A surface built largely from loops poses a chemical problem: a binder must cover nonpolar rings and side chains while replacing the water that hydrogen-bonds to exposed backbone. The target here was a Rieske (2Fe-2S) protein from Planctomycetota, and its site mixed proline-rich loops with short stretches of strand. All structures were computed, and every effect on binding was a call based on a modelled interface, not a measurement.

Target sequence: MFLRPRRATKSGAMEMVAPYRVNELRPDSEGNWPPPFNFGGKPCMVVVTPDGEVLAFNAICTHLDCTVLYRPGESDIFCPCHNGVYDLHGRNISGPPPRPLEQYKVTLRGTPGQEEIIVSRSS

Starting binder: MSRRERQRRRARRAARRMARLLEKHGDRMTPNQYFVNFFTIMSLEFPGAPMSAMRRVARRLVALYRRSPEEFAREAERILREVARASQ

Computed backbone of the complex, before any changes:
């Protein structure tokens, strides 16, 4: 077990509450999935697996500086710059990405179906 | 460097990052893909900016580019200063 909590990075805290709850993990009025938000200086994206698991990742493609997006209909995470594909657990499965997306820890807090989504860095 | 100067520098950097994406990908990226990338650039350059402001400006900038890439090039930095001022 760690002797002390992880220090915050220069860019931010070790954890934060996402700017939306579980019931907002859906397309908005213009059809856009909730976009990545700033977590410690990096874009954090949140996806939902077919089994209902809420997962969070660093949204920077591991190939180049592009931002990936979640495609619910394809059940994958897509990098549009060079057609990179990751599965919903962040594993690189197609195209140029050389390694998995960095994954953040997710803790759900509060009323089922309306939980706050707390993201934190893994140590 | 003053707060206002930092805001302008960040807005310029955001605009240049967006312009590079547009130059590189053109019509090969969809409006939704541009929206996500523009929002992400803003969220990184303007910590503390309200999500609603970033969403609104990302949508506005995508529409502007689709209407006129030349007008986007002239106006994007000024529009991004609006988000920079909304951040703390």
């Amino acid at each position: 077990m760690f002797l002390r909590p992880r220090r915050a990075t220069k860019s931010g805290a070790m954890e934060m509450v996402a700017p939306y709850r579980v019931n907002e993990l859906r397309p908005d009025s213009e059809g856009n999935w909730p976009p990545p938000f700033n977590f410690g200086g990096k874009p954090c994206m949140v996806v939902v697996t077919p089994d209902g698991e809420v997962l969070a990742f660093n949204a920077i493609c591991t190939h180049l500086d592009c931002t990936v997006l979640y495609r619910p209909g394809e059940s994958d995470i897509f990098c549009p710059c060079h057609n990179g594909v990751y599965d919903l657990h962040g594993r690189n499965i197609s195209g140029p990405p050389p390694r998995p997306l960095e994954q953040y820890k997710v803790t759900l807090r509060g009323t089922p179906g309306q939980e706050e989504i707390i993201v934190s860095r893994s140590s | 460097m003053s707060r206002r100067e930092r805001q302008r520098r960040r807005a310029r950097r955001a605009a240049r990052r967006m312009a590079r994406l547009l130059e590189k990908h053109g019509d090969r990226m969809t409006p939704n893909q541009y929206f996500v990338n523009f929002f992400t650039i803003m969220s990184l350059e303007f910590p503390g900016a309200p999500m609603s402001a970033m969403r609104r400006v990302a949508r506005r900038l995508v529409a502007l580019y689709r209407r006129s890439p030349e007008e986007f090039a002239r106006e994007a930095e000024r529009i991004l200063r609006e988000v920079a001022r909304a951040s703390q």

The 88-residue minibinder lay mainly with its second helix against the target. Each step altered the parent sequence, meaning the best design up to that point.

## Step 1: P47->L/R55->M

With P47->L/R55->M, the binder was predicted to bind less avidly. Loop residue P47 had only grazed target N38, and R55 in helix 3 had grazed target D28. The variant had no reliable pose. Losing proline's rigidity or arginine's charge might have mattered, but such faint contacts explained little.

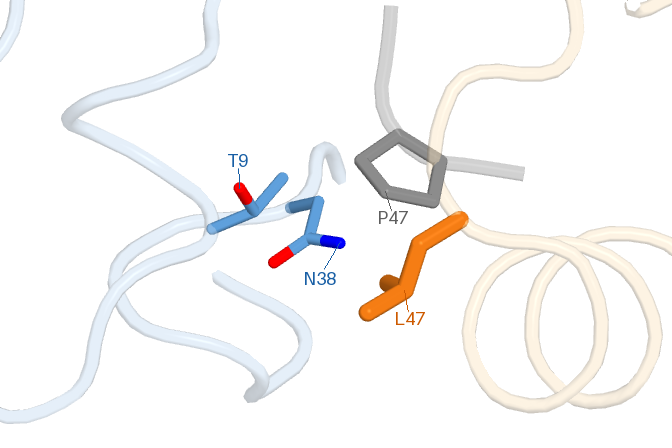
P47->L near target T9 and N38, with the old side chain gray, the new one orange and target residues blue. Here and below, any dashes link polar atoms that lie close in one sampled model; a bond that most other predictions lack is treated as absent in the text.

## Step 2: K24->R/F35->L

The K24->R/F35->L variant seemed, in the model, to bind about as strongly as its parent. Position 24 in helix 1 gave up marginal contact with target L64 and H82. In helix 2, leucine only brushed target N32, where phenylalanine had packed, and binder R59 stopped packing on target E30. These contacts appeared dispensable here, and the parent stayed.

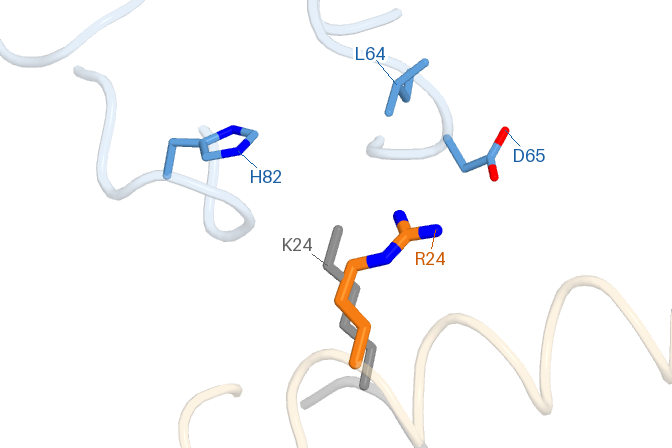
K24->R beside target L64, D65 and H82.

## Step 3: Q33->R/N37->G

Q33->R/N37->G made a poorer predicted binder. In helix 2, Q33 had rested on target L69 and P80, while N37 hydrogen-bonded to target T67, including its backbone. No dependable pose remained. Glycine cannot supply those side-chain bonds and destabilizes helices, though arginine may have shared the blame.

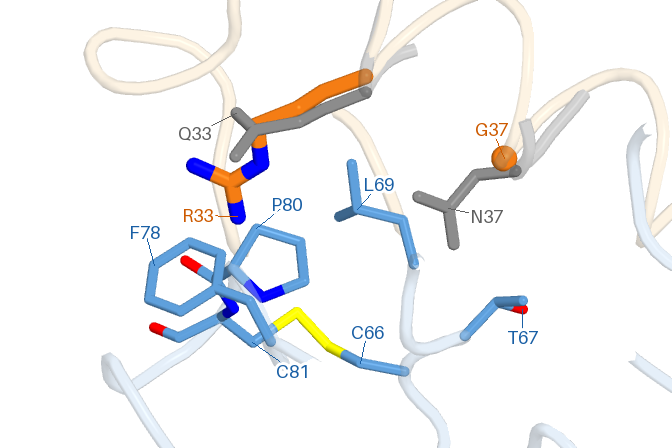
Q33->R/N37->G laid onto the earlier pose, near target T67, L69 and P80.

## Step 4: K24->F/F35->Y

When introduced together, K24->F/F35->Y impaired predicted binding. K24 had skimmed target L64 and H82, and F35 had packed on target N32. The model could not place this variant with confidence. Both positions had tolerated change in step 2, so added bulk was a possible cause.

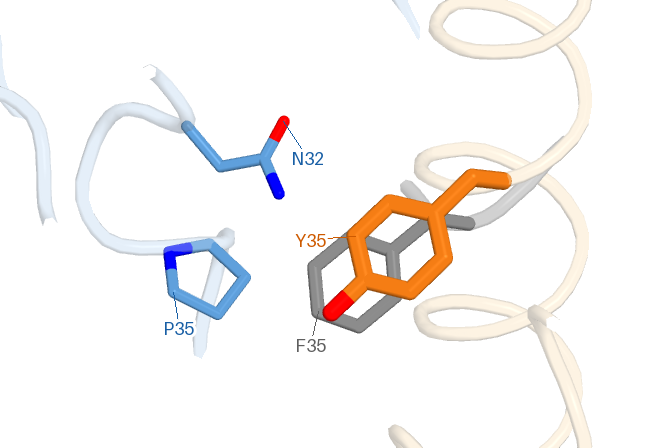
F35->Y beside target N32 and P35.

## Step 5: Q33->L/N37->Q

With Q33->L/N37->Q, the binder was expected to bind far more avidly. L33 kept contact with target L69 and P80 and also reached F78, a nonpolar patch suited to leucine. The longer Q37 retained the hydrogen bond to the backbone of target T67 and packed against that residue. Either swap could have driven the gain, and both entered the parent sequence.

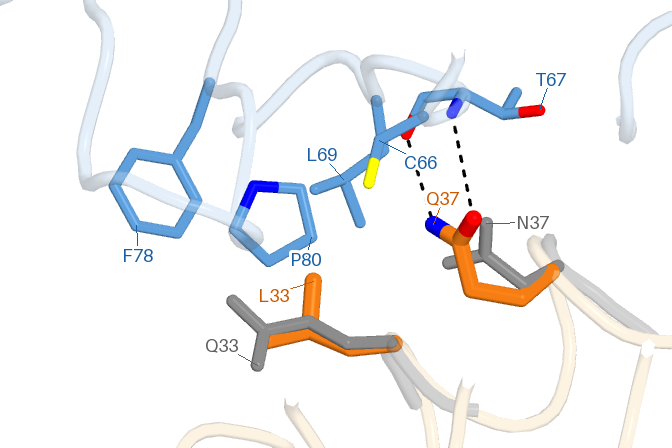
Q33->L/N37->Q among target T67, L69, F78 and P80.

## Step 6: L44->I/S87->A

The L44->I/S87->A variant appeared to bind far less strongly in the prediction. L44 in helix 2 had packed on target K42 and P43, whereas S87 in helix 4 had no lasting contact. The pose became uncertain. Position 44 was the nearer suspect, although the pair could not be separated.

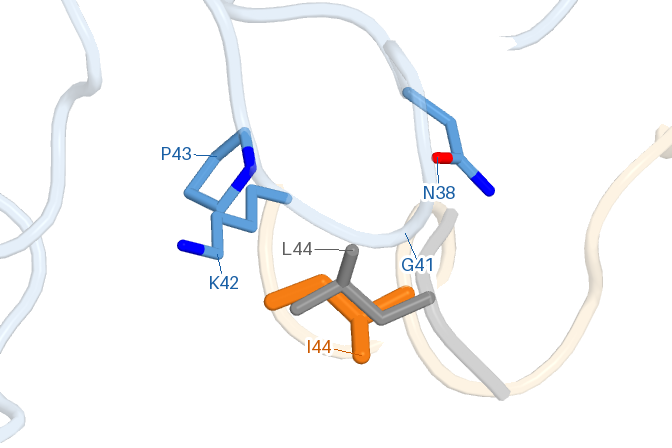
L44->I beside target N38, G41, K42 and P43.

## Step 7: V36->T/L44->I

V36->T/L44->I gave a much poorer predicted binder. In this parent, V36 in helix 2 lay on target T67 and L69, and L44 on target K42 and P43. Again no trustworthy pose emerged. Threonine may have put a hydroxyl where a methyl fitted better, but I44 was common to both recent losses.

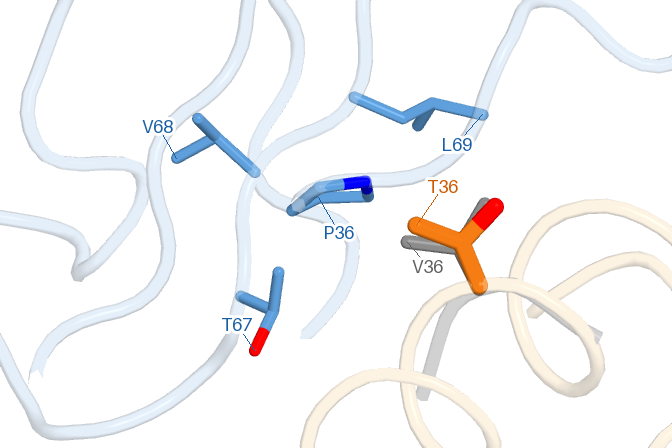
V36->T laid onto the earlier pose, near target P36, T67, V68 and L69.

## Step 8: L33->F/M51->R

Introducing L33->F/M51->R weakened computed binding. F33 lay on target P80 and C81, abandoning L69 and F78. In helix 3, R51 kept methionine's contact with target P19, added Y20 and hydrogen-bonded to the backbone of target P35. Binder L44 also reached target N38. These additions perhaps failed to offset a poorly fitting ring at 33.

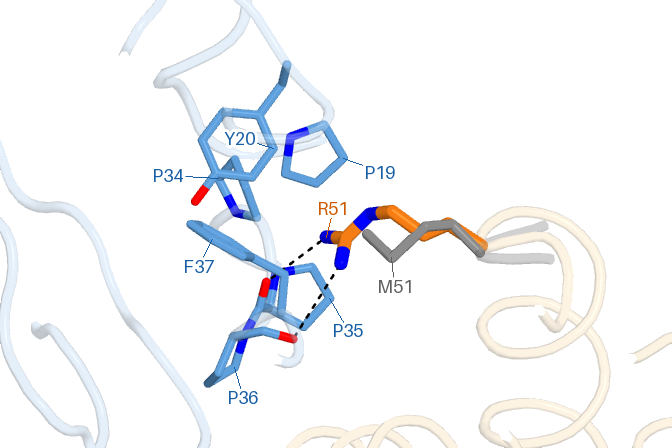
M51->R near target P19, Y20 and P35.

## Step 9: N32->K/R55->I

With N32->K/R55->I, the binder was modelled as binding far less avidly. Binder N32 in helix 2 had brushed target G31 and N32; lysine packed on G31 and hydrogen-bonded to its backbone. Position 55 grazed target P35 both before and after. The contacts did not explain the large drop.

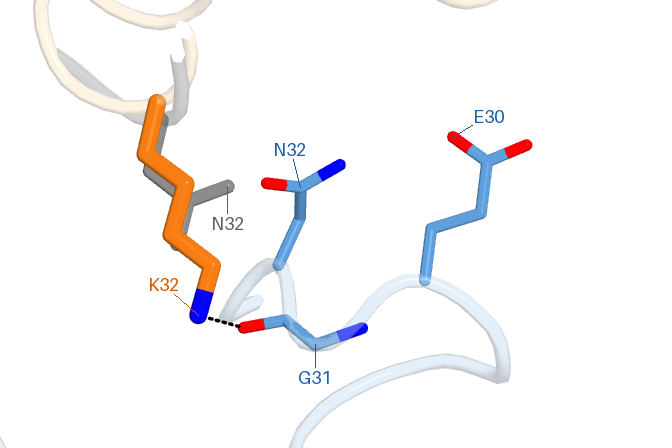
Binder N32->K beside target E30, G31 and N32.

## Step 10: L21->W/L44->R

The L21->W/L44->R variant was computed to bind less strongly, and it adopted a different pose. Position 21 in helix 1 moved from the fringe of target C66 and C81 to that of target N32. R44 left target K42 and P43 to hydrogen-bond with target N32 and the G31 backbone. Repulsion from target K42, or tryptophan's bulk, may have displaced the binder.

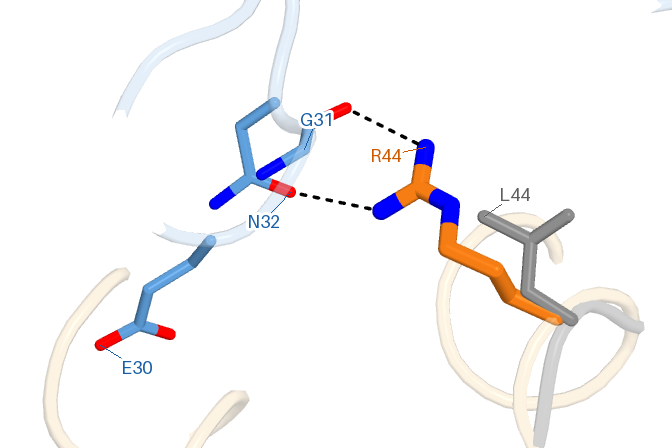
L44->R near target E30, G31 and N32, with the old binder laid onto the new pose.

## Step 11: M29->Y/V36->L

M29->Y/V36->L yielded a far poorer predicted binder. Loop residue M29 had packed on target P80, and V36 on target T67 and L69. The model found no convincing arrangement. Both replacements were bulkier, so crowding was plausible at either site.

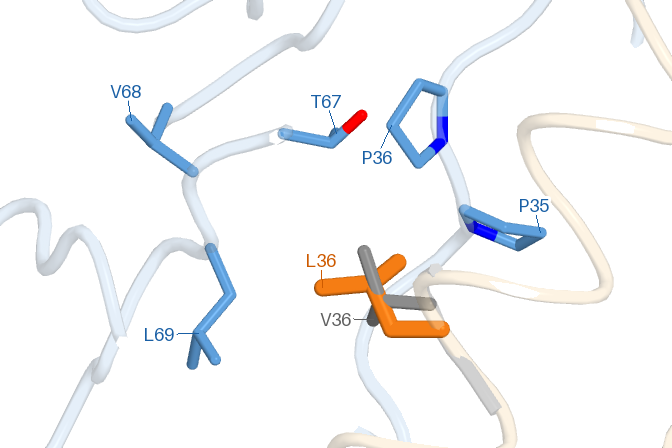
V36->L near target P36, T67 and L69.

## Step 12: L33->E/L44->I

When introduced into the parent, L33->E/L44->I greatly improved predicted binding. E33 lost target F78 but still packed on L69 and P80, presumably through its methylene groups. I44 exchanged target P43 for N38 and G41 while keeping K42. Binder loop residue R28 gained a hydrogen bond to the backbone of target P80.

Isoleucine had accompanied large losses in steps 6 and 7, so its value may have depended on its partner, or glutamate may have carried the gain. Both swaps joined the parent sequence.

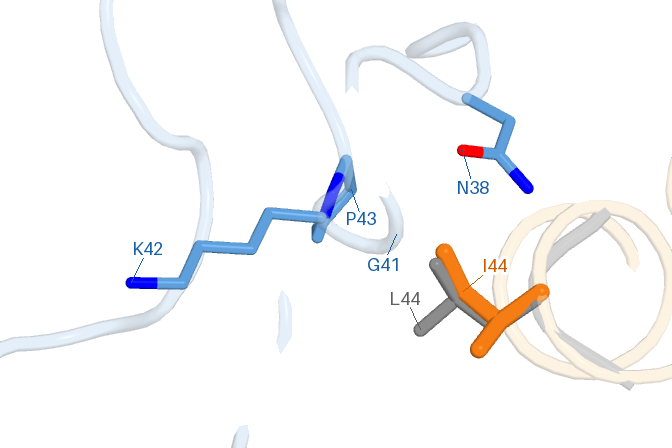
L44->I against target N38, G41, K42 and P43.

## Step 13: Q37->M/P47->K

With Q37->M/P47->K, the binder was expected to bind much less avidly, and its placement was unreliable. Methionine resembles glutamine in length but cannot donate a hydrogen bond to the backbone of target T67. P47 had merely skimmed target N38, though its replacement had also accompanied a loss in step 1.

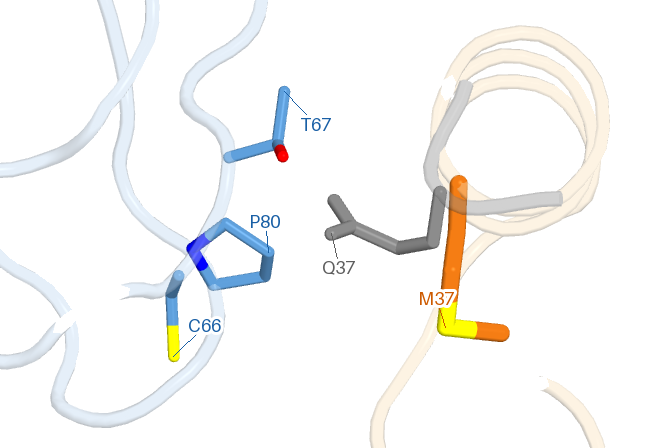
Q37->M near target C66, T67 and P80.

## Step 14: F35->Q/F39->Y

The F35->Q/F39->Y variant seemed to bind less strongly in the model. F35 had covered target N32 and P35, whereas glutamine held no stable contact. Y39 in helix 2 stayed on target P35. Binder R55 took over the salt bridge to target D28 from R59 and packed on P35, while the hydrogen bond between binder N32 and target N32 disappeared. Lost nonpolar cover at 35 was a plausible cost.

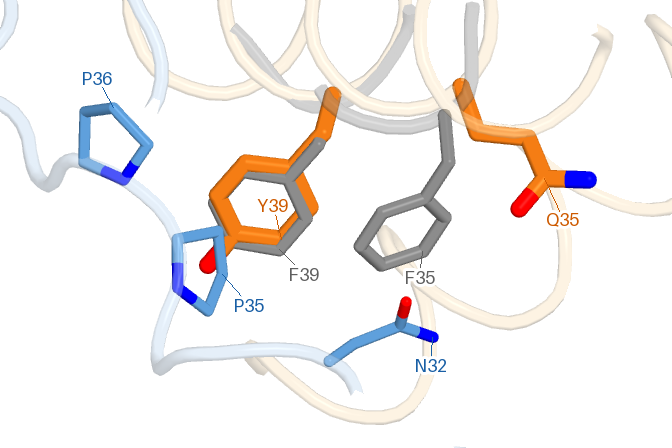
F35->Q/F39->Y beside target N32, P35 and P36.

## Step 15: Q37->F/S43->N

Q37->F/S43->N produced a much poorer predicted binder, without a credible pose. Q37 had hydrogen-bonded to the backbone of target T67, and S43 in helix 2 had made a backbone hydrogen bond with target N38. Phenylalanine lacks the amide for the first bond, and asparagine may have crowded the second.

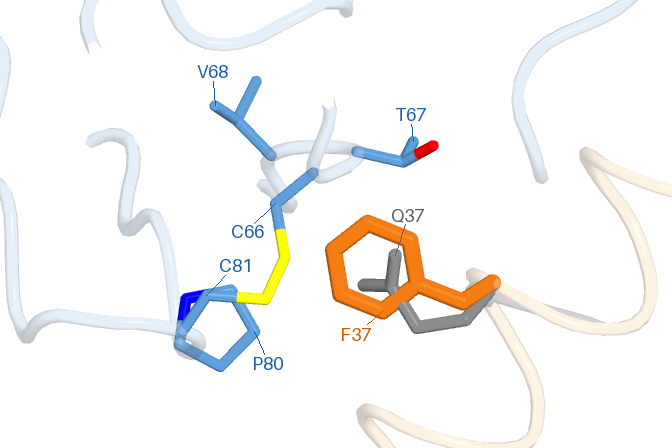
Q37->F laid onto the earlier pose, near target C66, T67 and P80.

## Step 16: F39->Y/R59->H

Introducing F39->Y/R59->H left predicted binding about the same, and the parent was retained. Y39 again packed on target P35. In helix 3, H59 only grazed target E30 and lost arginine's salt bridge to D28, which binder R55 supplied instead. Binder N32 again lost its hydrogen bond. Since these features largely recurred from step 14, F35->Q looked the likelier cause of that earlier loss.

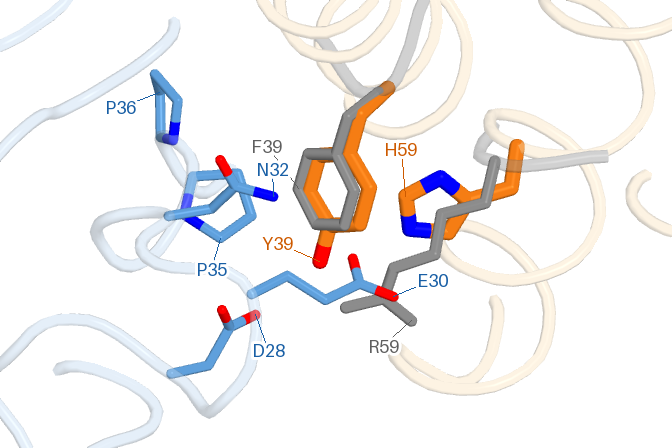
F39->Y/R59->H near target D28, E30 and P35.

## Step 17: F39->L/R55->E

With F39->L/R55->E, the binder was computed to bind far less avidly. L39 still packed on target P35 and E55 still grazed it, but binder I44 lost target N38 and G41, and binder M51 lost target P19. A missing aromatic ring, or a negative charge near target D28, may have loosened this side of the interface.

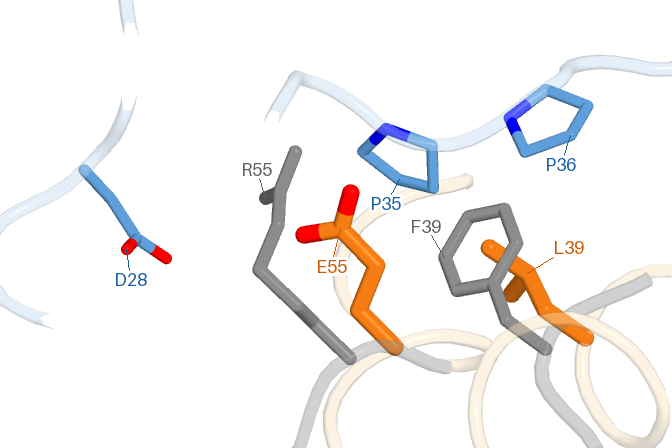
F39->L/R55->E near target D28, P35 and P36.

## Step 18: V36->T/I44->H

The V36->T/I44->H variant was predicted to bind less strongly than its parent. T36 kept target T67 and L69 and added P36. H44 traded packing on target N38, G41 and K42 for a hydrogen bond to the G41 backbone, and binder N32 lost its bond to target N32. Polar groups seemed a poor exchange for hydrocarbon at one or both positions.

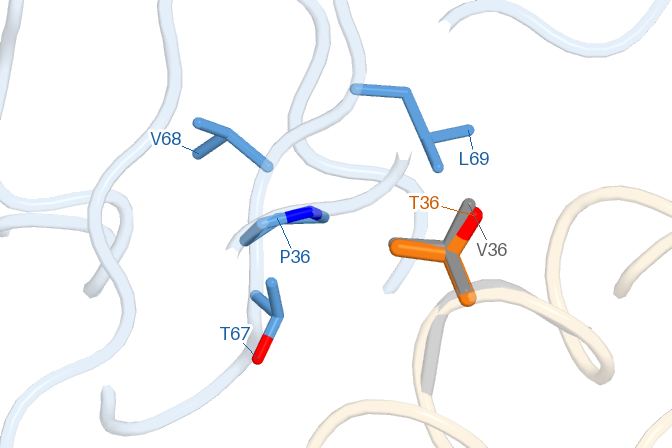
V36->T among target P36, T67, V68 and L69.

## What the target wanted

The best design came from step 12 and carried Q33->E/N37->Q/L44->I. It had a confidently modelled interface and was predicted to bind far better than the start.

Final binder: MSRRERQRRRARRAARRMARLLEKHGDRMTPNEYFVQFFTIMSIEFPGAPMSAMRRVARRLVALYRRSPEEFAREAERILREVARASQ

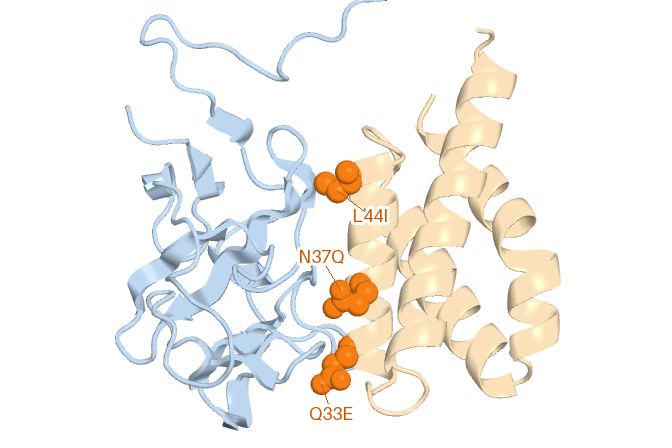
The final complex, with the target pale blue, the binder pale orange and the side chains changed from the start as orange spheres.

Helix 2 carried the interface. Although every swap was tested in a pair, the predictions favored an amide at binder position 37 for the backbone of target T67, valine at 36 against target T67 and L69, and leucine or, alongside I44, glutamate at 33 over target L69 and P80. They also favored an aliphatic residue at 44 beside target K42, a nonpolar one at 35 and an aromatic ring at 39 on target P35. Binder H25, R28 and M29 supported this core at target P80 and C81, T40 and S43 at target P43 and N38, and arginine in helix 3 at target D28.

The predictions argued against variants that removed the amide at 37, put arginine or phenylalanine at 33, altered V36, made 44 polar, or replaced P47 or R55. A new hydrogen bond alone was no assurance of better predicted binding.